The starting design was a 91-residue helical minibinder, modelled against a DUF3168 domain-containing protein from Paracoccus. Its first helix lay across the target's strands, and its second met a neighbouring loop.

Target sequence: MTPDLAFQTAVRAALVPALAGLVEPSSIRTGTTRPESFPAVLMSISGIEITGRAAGGQIVAQLDAMLHVWSCDDDAETAQAIGATILRAVLDAPRASEIAFDAWHRPSLAWVADPAREALHGAVSLSAVVRWRE

Starting design: NRRRRRRRRPLRTIFEALRYYKNIVRNDVEKAKKGEASKDEIRKELRQAYRLKIMFEALRRRMDDDEREEIERDIRELDELIRELEELLRR

Co-folded model of the target and the binder:
């Protein structure tokens, strides 16, 4: 299993129950495009930088990722609830089966103007030190 | 290097979001070059791209010299995409 797939799977597994009633599970997914329906949370890996090796031939890397919150532009209350819920859900490293977290940095949320003027857009940055076996 | 990144984390989050929008513009320009967009869609994309450029320029003013060089590369790429959209509208 690749480290990016394992990371995304672990984060999604934490987000789905946390966002129950706010975002449908099918709208919590990977992607780098504008979603067709709101609300949605899209996940992407910004980068993986190998930094070394650990015991047992494991690979150590810095992993950076984004979560993009998309919500209707007329419902700031729902957008804020989604953002706050995400921050709580990813404050600590999620459970993962194929990777380990040597560090998990505090997530950062910023609200960014939508240049299409169609949505409220929250950007959440995630950063971690991960290890896995080849 | 880690201290500098942590102190500027909200700006870095915004920067990554603007790159995400730039990638959408790039994909839409490629579709338009293949004839897969109407002139109305190209005009809409051009308006979005100009607004995005304003956002990049505002963020650039808030960055230090190292980060400013990085964001300036993104702005140049966006300028190229804007020029391509303008050329497509002239046809």
């Amino acid at each position: 299993m690749t480290p990016d797939l394992a990371f995304q799977t672990a984060v999604r597994a934490a987000l789905v129950p946390a966002l129950a009633g706010l975002v449908e599970p099918s709208s919590i997914r990977t992607g780098t495009t504008r979603p067709e329906s709101f609300p949605a949370v899209l996940m992407s890996i910004s980068g993986i930088e190998i930094t070394g090796r650990a015991a047992g031939g494991q690979i150590v890397a810095q992993l950076d990722a984004m979560l993009h919150v998309w919500s209707c532009d007329d419902d700031a209350e729902t957008a804020q609830a989604i953002g706050a819920t995400i921050l709580r859900a990813v404050l600590d490293a999620p459970r993962a089966s194929e990777i380990a977290f040597d560090a998990w940095h505090r997530p950062s949320l910023a609200w960014v103007a939508d240049p299409a003027r169609e949505a409220l857009h929250g950007a959440v940055s995630l950063s971690a030190v991960v290890r896995w076996r080849e | 290097n880690r201290r500098r990144r942590r102190r500027r984390r909200p700006l870095r989050t915004i920067f990554e979001a603007l790159r995400y929008y730039k990638n959408i513009v790039r994909n839409d320009v490629e579709k338009a070059k293949k004839g897969e967009a109407s002139k109305d869609e190209i005009r809409k994309e051009l308006r979005q791209a100009y607004r995005l450029k304003i956002m990049f320029e505002a963020l650039r003013r808030r960055m230090d010299d190292d980060e400013r060089e990085e964001i300036e590369r993104d702005i140049r790429e966006l300028d190229e995409l804007i020029r391509e959209l303008e050329e497509l509208l002239r046809r």

Nothing was measured at the bench, so every structure and every outcome here came from computation.

On the binder's first helix, Thr13 hydrogen-bonded to the target's Ser108 and Ser125, while Tyr20 and Tyr21 rested against target residues including Trp70 and His121. On the second helix, Gln48, Arg51 and Met55 lined the target loop running from Ala113 to Arg117, and Lys44 formed a salt bridge with the target's Glu118. Each design was made from the best so far, the incumbent, and compared with it.

The first design had serine in place of Arg2 and arginine in place of Leu52. Arg2 had hydrogen-bonded to the target's His105, and Leu52 had grazed its Pro115. The pair was predicted to be severely damaging and was dropped. No reliable bound structure emerged, so there were no new contacts to read. Losing a hydrogen bond or bringing a long, charged side chain up to the proline could each have been responsible.

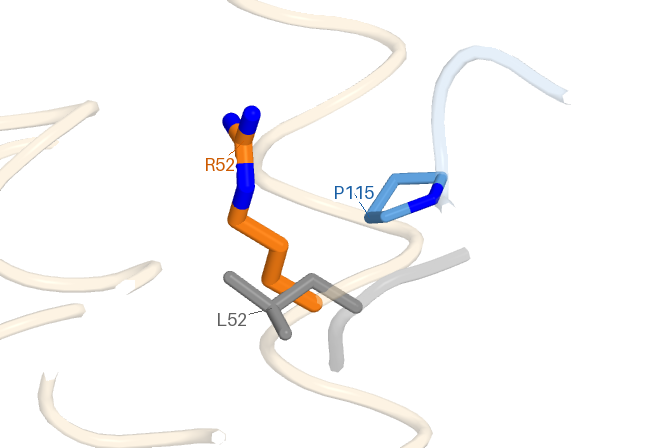
Arginine in place of Leu52 near the target's Pro115, with the old side chain gray, the new one orange and target residues blue. Throughout, dashed lines are the polar contacts of just the one model drawn; the discussion ignores those that don't recur across predictions.

Next came alanine in place of Gln48, which had rested on the target's Pro115 and Ala116. This edit was predicted to be advantageous, and the design became the incumbent. Alanine kept both contacts, the binder's Leu52 and Met55 settled onto Pro115, and its Ile24 reached the target's Thr33. A methyl group probably suited this small, nonpolar patch better than a long amide, letting the helix sit more snugly against the loop.

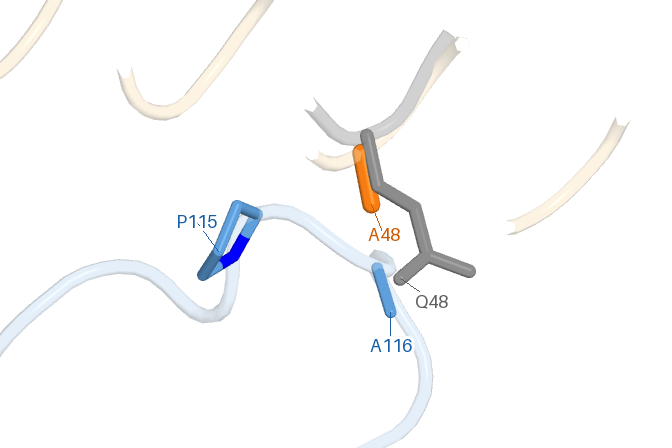
Alanine in place of Gln48, with the target's Pro115 and Ala116.

Leucine in place of Ala48 was then combined with tyrosine in place of Leu52. Both old residues had leaned on the target's Pro115, and Ala48 on Ala116 as well. The prediction was of heavy damage, and neither edit was kept. The binder took up a different pose, with Leu48 skimming the target's Arg117 and Tyr52 hydrogen-bonding to that residue's backbone. The added bulk may have been more than the original fit could hold, though the two edits were not separated.

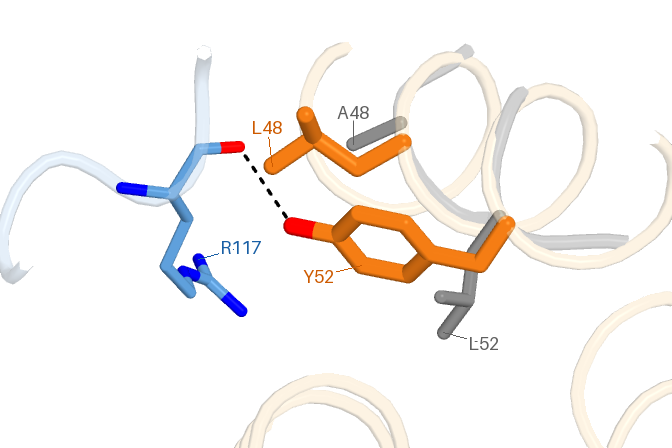
Leucine in place of Ala48 and tyrosine in place of Leu52 near the target's Arg117, with the old binder laid onto the new pose.

On the first helix, a design carried lysine in place of Arg9 and methionine in place of Tyr20. Arg9 had hydrogen-bonded to the backbone of the target's Arg106. Tyr20 had lain against the target's Thr32, His68, Trp70 and His121, with hydrogen bonds to Trp70 and the Thr33 backbone. Together the edits were predicted to be advantageous, giving a new incumbent. Lys9 only brushed the target's Ser108, while Met20 kept the packing on Thr32, His68 and Trp70. Elsewhere, the binder's Ile14 gained the target's Ala110 and its Ile24 lost Arg34. Those hydrogen bonds were evidently dispensable, but the contacts did not explain the gain.

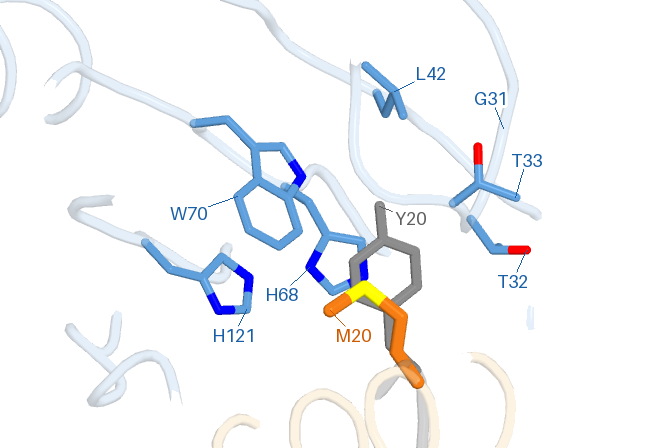
Methionine in place of Tyr20, among target residues including Thr32, His68 and Trp70.

Another design put glycine in place of Glu16, which had touched the target's Met66, and valine in place of Ile71, on the third helix and without lasting target contact. Both were predicted to be tolerated, and with no gain the incumbent stayed. Gly16 was left at the fringe of Met66, and Val71 remained off the interface. The glutamate's contact seemed to contribute little, perhaps because a carboxylate is an indifferent partner for methionine.

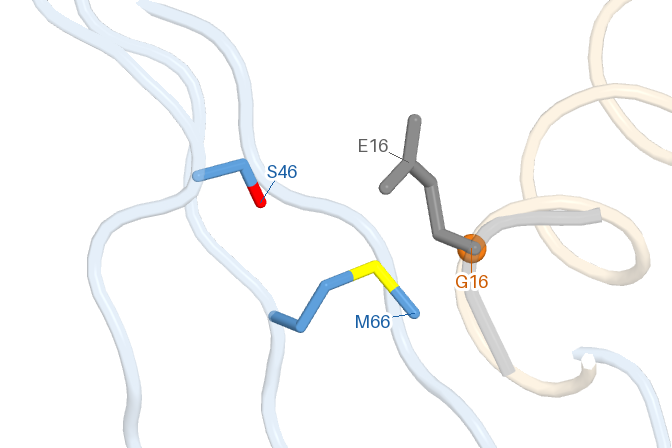
Glycine in place of Glu16, with the target's Ser46 and Met66.

Isoleucine in place of Leu18 came with alanine in place of Ile24. Leu18 had lightly touched the target's Val112, and Ile24 its loop at Thr32, Thr33 and Arg34. This combination was predicted to be strongly damaging and was set aside. Ile18 still grazed Val112, but Ala24 lost the loop, and the binder's Ala48 came off the target's Ala116. Even light cover from Ile24 may have steadied the binder. Alternatively, isoleucine, which branches close to the backbone, may have fitted the helix poorly at position 18.

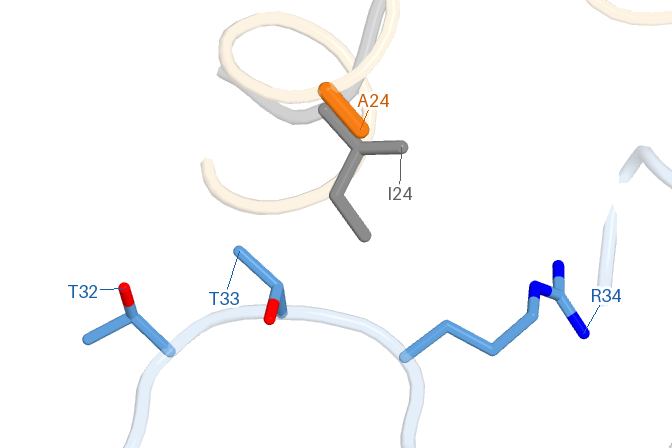
Alanine in place of Ile24, beside the target's Thr32, Thr33 and Arg34.

The following design had valine in place of Arg8, isoleucine in place of Lys9, glutamine in place of Glu16 and methionine in place of Tyr21. Arg8 had made no stable contact, Lys9 had brushed the target's Ser108, and Glu16 had touched its Met66. Tyr21 had packed on the target's Trp70, Pro115 and His121, also hydrogen-bonding to the histidine. The set was predicted to be damaging and went no further. Val8 and Ile9 stayed clear of the target, and Gln16 kept Met66. Met21 held Pro115 and His121 but lost Trp70 and the hydrogen bond. The binder's Thr13 also left the target's Ala110, although Ile24 regained Arg34. Removing the ring at position 21 was a plausible cause, but it was not tested alone.

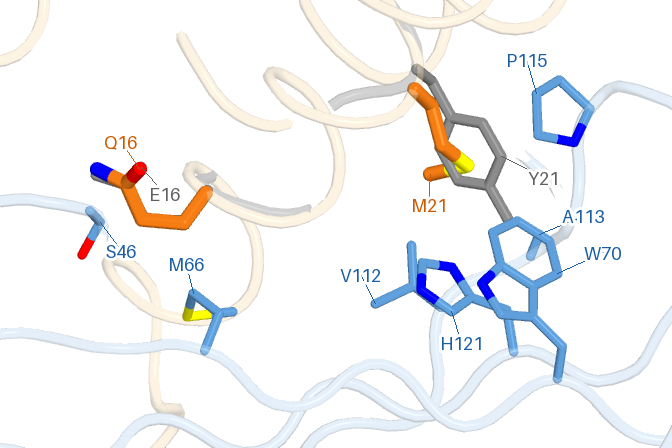
Methionine in place of Tyr21 and glutamine in place of Glu16, with target residues including Met66, Trp70, Pro115 and His121.

Then came histidine in place of Pro10, glycine in place of Ala17, histidine in place of Tyr21 and glutamine in place of Met55. On the target, Pro10 had skimmed Ser108 and Ala110, Ala17 had rested on Val112, Tyr21 had sat among Trp70, Pro115 and His121, and Met55 had covered Ala113 and Pro115. The design was predicted to be advantageous and took over as incumbent.

His10 packed on the target's Ala110, and Gly17 lay lightly over its His68, Val112, His121 and Ala123. His21 kept the tyrosine's contacts and added the target's Asp114, while Gln55 hydrogen-bonded to the backbone of its Ala113. The binder's Leu18 now pressed on the target's Val112, and Met20 extended to its Thr33 and His121. Smaller residues at 17 and 21 may have let the helix draw closer, but no single edit could be credited.

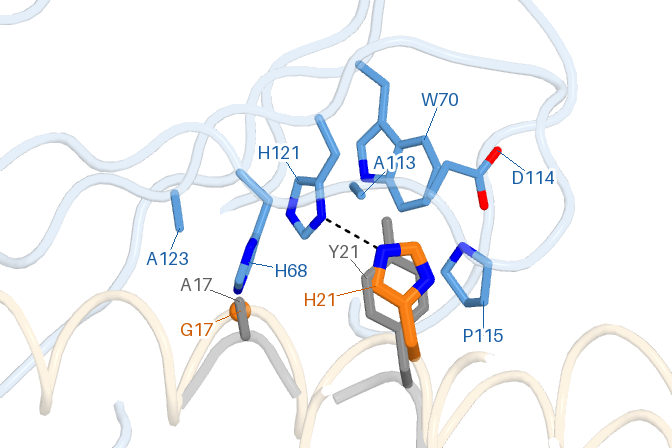
Histidine in place of Tyr21 and glycine in place of Ala17, with target residues including His68, Trp70, Asp114 and His121.

Tyrosine in place of Leu18 was tried alone, where the leucine had pressed on the target's Val112. It was predicted to be tolerated, leaving the incumbent as it was. The ring took over the same contact, suggesting that either side chain offered enough nonpolar surface for the valine.

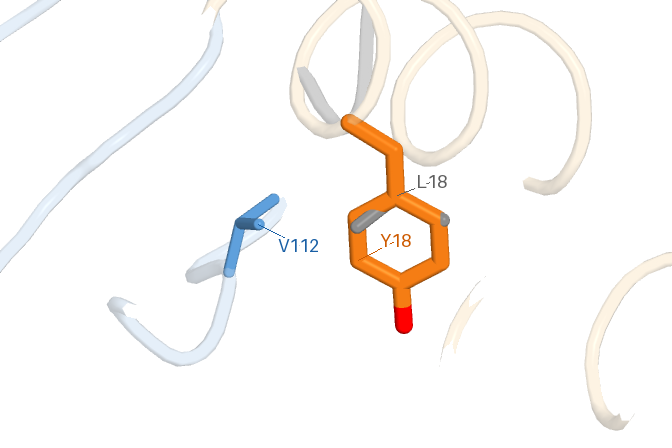
Tyrosine in place of Leu18, next to the target's Val112.

Another single edit put arginine in place of Lys9, which in this incumbent hydrogen-bonded to the backbone of the target's Arg106 and lay on its Ser108. The swap was predicted to be neutral and was not adopted. Arginine preserved the hydrogen bond without the serine packing, so the two basic residues appeared interchangeable here.

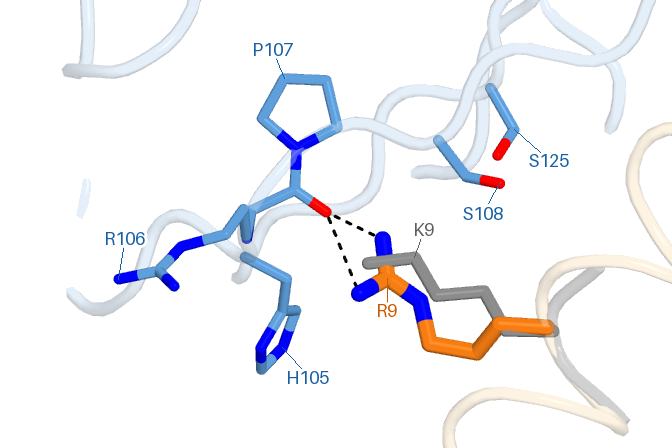
Arginine in place of Lys9, with the target's His105 to Ser108 and Ser125.

Tyrosine in place of Met20 was paired with arginine in place of Asp66. Met20 had spanned the target's Thr32, Thr33, His68, Trp70 and His121, whereas the binder's Asp66, on the third helix, had no steady partner on the target. These edits were predicted to be tolerated, and the incumbent stood. Tyr20 restored the hydrogen bonds to Trp70 and the Thr33 backbone, and Arg66 stayed off the interface. The binder's Gln55 gained packing on the target's Ala113 as Ile24 lost Thr33. Covering this patch apparently mattered more than hydrogen-bonding to it.

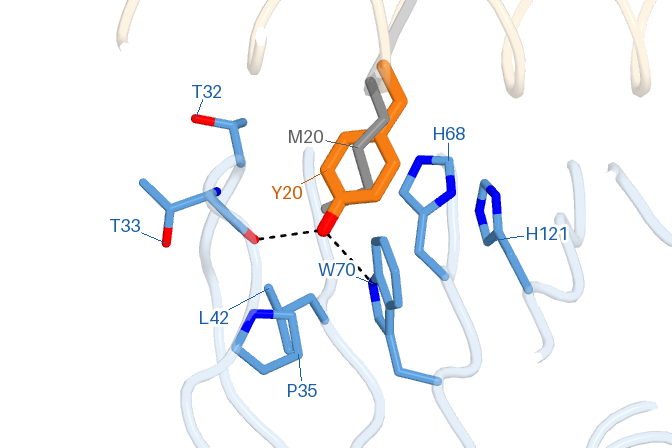
Tyrosine in place of Met20, among target residues including Thr33, His68, Trp70 and His121.

A further design had methionine in place of Lys9, isoleucine in place of Leu18, glycine in place of Met20 and aspartate in place of Ile24. On the target, Lys9 had engaged Arg106 and Ser108, Leu18 had met Val112, Met20 had covered the patch around His68 and Trp70, and Ile24 had packed on Thr33, Arg34 and Trp70. Predicted to be damaging, it was discarded. Met9 and Ile18 made only glancing contacts and Gly20 no lasting one, while Asp24 formed a salt bridge with the target's Arg34. That charge pair probably could not repay the packing lost around Trp70. However, isoleucine at 18 had again accompanied an edit at 24, so their effects remained entangled.

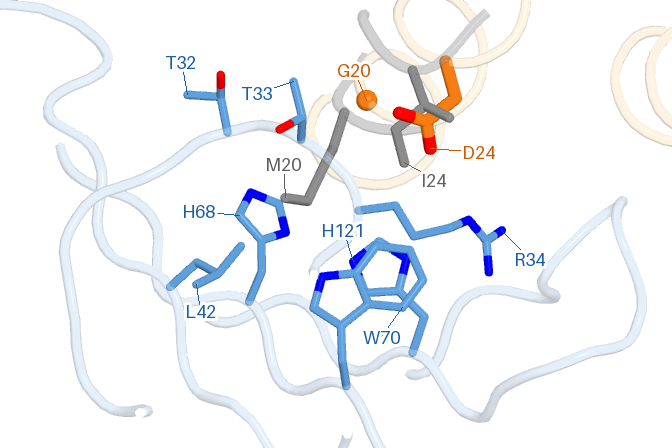
Glycine in place of Met20 and aspartate in place of Ile24, with target residues including Arg34, His68 and Trp70.

Glutamine in place of Lys9 and phenylalanine in place of Met20 followed, again changing the residues that faced the target's Arg106 and Ser108 and its patch around Trp70. The prediction was that both were tolerated, and neither was carried forward. Gln9 reproduced the lysine's contacts without a charge. Phe20 covered much the same surface as methionine, exchanging the target's His121 for its Leu42, which suggested a site open to several side-chain shapes.

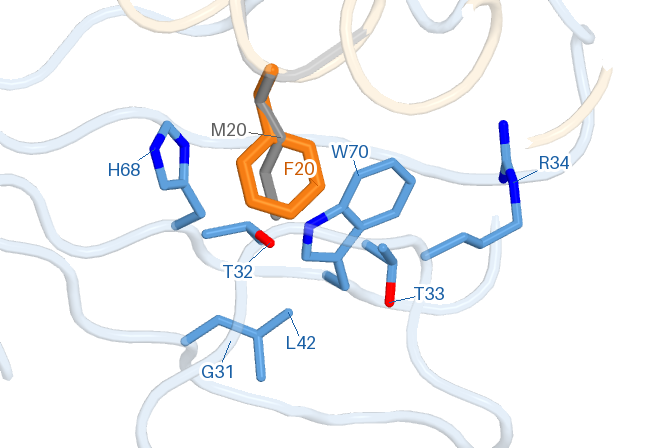
Phenylalanine in place of Met20, with target residues including Thr32, Leu42, His68 and Trp70.

The next design combined phenylalanine in place of Thr13, leucine in place of Ile14, lysine in place of Leu18 and methionine in place of Arg51. Thr13 had hydrogen-bonded to the target's Ser108 and Ser125 while nestling against its Ala110 and Ala123. Ile14 had grazed the target's Ala110 and Val112, and Leu18 had packed on that valine. Arg51 had lain along the target's Pro115 and Arg117, hydrogen-bonding to the proline's backbone. The result was predicted to be severely damaging, and the edits were abandoned. The binder could no longer be placed with confidence. A large ring lacking a hydroxyl seemed a poor match for the threonine's close, polar site, though the other edits could have shared the blame.

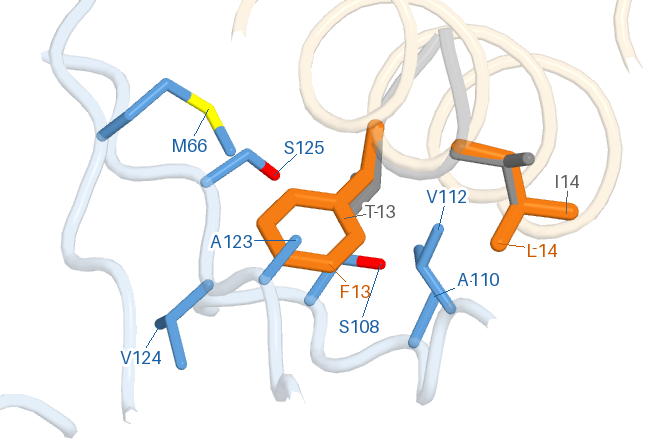
Phenylalanine in place of Thr13 and leucine in place of Ile14, laid onto the earlier design's pose, with target residues including Ser108, Ala110 and Ser125.

Glycine in place of Glu16 returned, now with phenylalanine in place of His21. Glu16 had touched the target's Met66, and His21 had packed on its Trp70, Asp114, Pro115 and His121, with a hydrogen bond to the last. This design was predicted to be tolerated and did not displace the incumbent. Gly16 skimmed the target's Met66 and His68. Phe21 lost the hydrogen bond but kept the packing and added the target's Val112 and Ala113. The binder's Ile14 also gained Val112, while Met20 lost the target's Thr33. A ring at 21 thus seemed more important than its polar atoms.

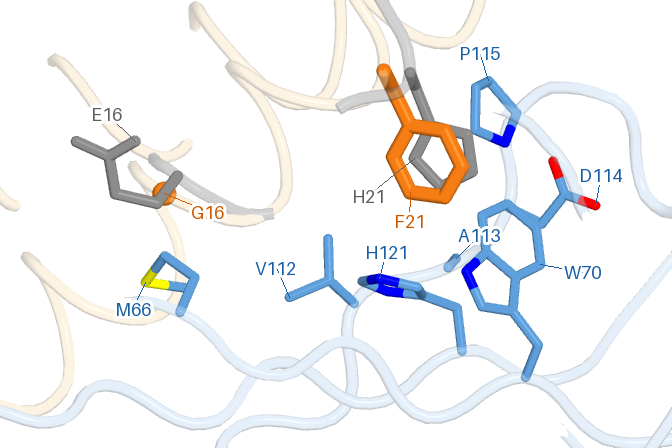
Phenylalanine in place of His21 and glycine in place of Glu16, with target residues including Met66, Trp70, Pro115 and His121.

On the second helix, lysine in place of Ala48 was joined by asparagine in place of Arg51. Ala48 had sat on the target's Pro115 and Ala116, and Arg51 had held Pro115 while lying close to the like-charged Arg117. The pair was predicted to be damaging and was not retained. Lys48 kept the alanine's partners. Asn51 kept the packing and backbone hydrogen bond at Pro115 but no longer reached Arg117, and the binder's Met20 lost the target's His121. Removing the like-charge pairing brought no net benefit, possibly because arginine's packing was useful or because a long residue at 48 again crowded the loop.

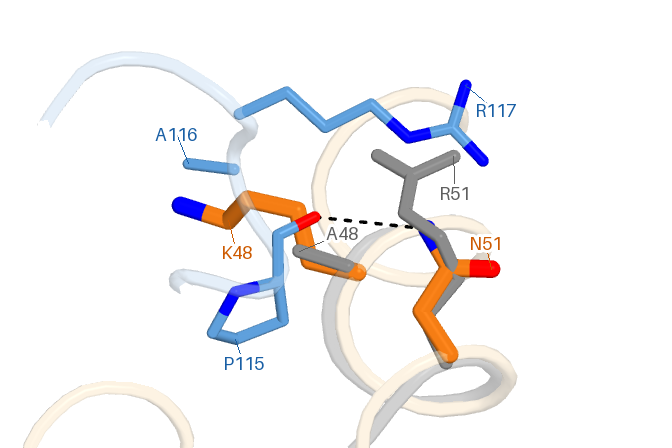
Asparagine in place of Arg51 and lysine in place of Ala48, with the target's Pro115, Ala116 and Arg117.

Glutamate in place of Met20 was tried with histidine in place of Asn23. Met20 had covered the target's patch around His68 and Trp70, and Asn23 had just reached its Thr32. Here the edits were predicted to be tolerated, so the incumbent remained. Glu20 packed on the target's Thr32, His68 and His121, giving up Thr33 and Trp70, and His23 stayed marginal. The threonine and histidines probably made this site polar enough to accept a charged side chain of sufficient length.

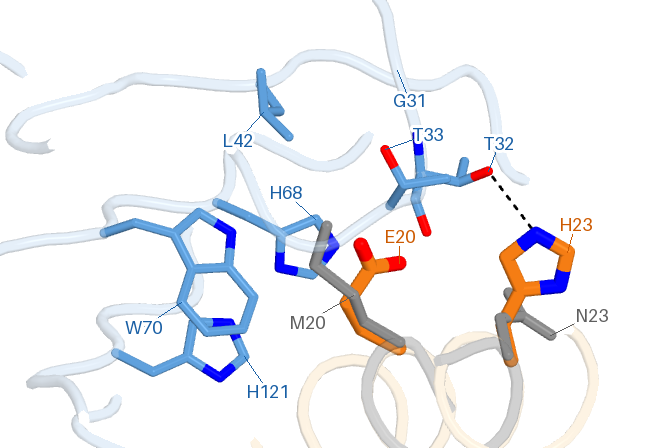
Glutamate in place of Met20 and histidine in place of Asn23, with target residues including Thr32, His68 and His121.

Glutamate in place of Lys9 reversed the charge of the residue that had hydrogen-bonded to the target's Arg106 backbone and lain on its Ser108. This was predicted to make no appreciable difference and was not kept. Glu9 lost the hydrogen bond and only brushed the serine, implying that neither that bond nor a positive charge was essential.

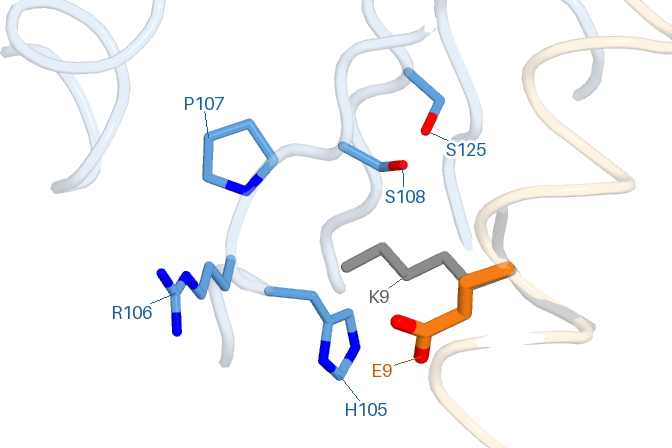
Glutamate in place of Lys9, with the target's His105 to Ser108 and Ser125.

The best design overall was therefore the incumbent that introduced His10, Gly17, His21 and Gln55, on top of the earlier Ala48, Lys9 and Met20. It was predicted to be far better than the start, with a confidently modelled interface.

Final design: NRRRRRRRKHLRTIFEGLRMHKNIVRNDVEKAKKGEASKDEIRKELRAAYRLKIQFEALRRRMDDDEREEIERDIRELDELIRELEELLRR

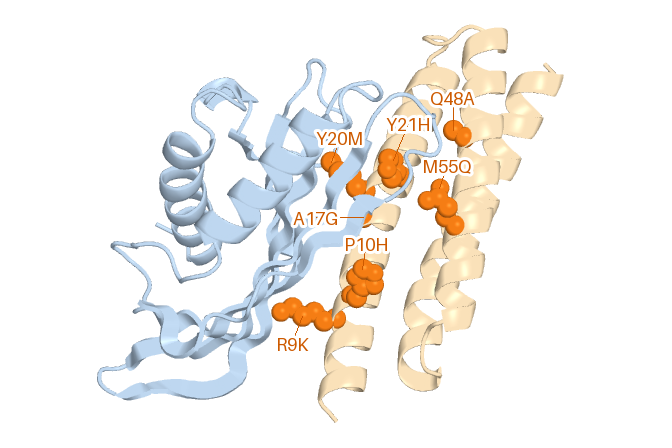
The whole final complex, with the target pale blue, the binder pale orange and side chains that differ from the start as orange spheres.

For this target, the predictions favored one helix lying close along the strands and another fitted to the loop around Pro115. The clearest preference, from an isolated edit, was for small alanine at binder position 48, against the target's Pro115 and Ala116. The other preferences rested mostly on combined edits. They pointed to threonine at 13 by the target's Ser108 and Ser125, a very small residue at 17, and leucine or tyrosine at 18 on the target's Val112. Position 21 appeared to want an aromatic ring between the target's Trp70, Pro115 and His121. Position 20 seemed to need reach toward the target's Thr32 and His68, which methionine, tyrosine, phenylalanine and glutamate all supplied. Isoleucine at 24, arginine at 51 and leucine at 52 looked worth keeping, and glutamine at 55 offered a hydrogen bond to the target's backbone. Positions 9 and 16 were permissive.

The predictions argued against bulk at 13, 48 or 52, isoleucine at 18, and stripping away the packing at 20, 21 or 24, although each of these appeared only alongside other edits. Across the designs, close packing was a better guide to predicted binding than an added hydrogen bond or salt bridge.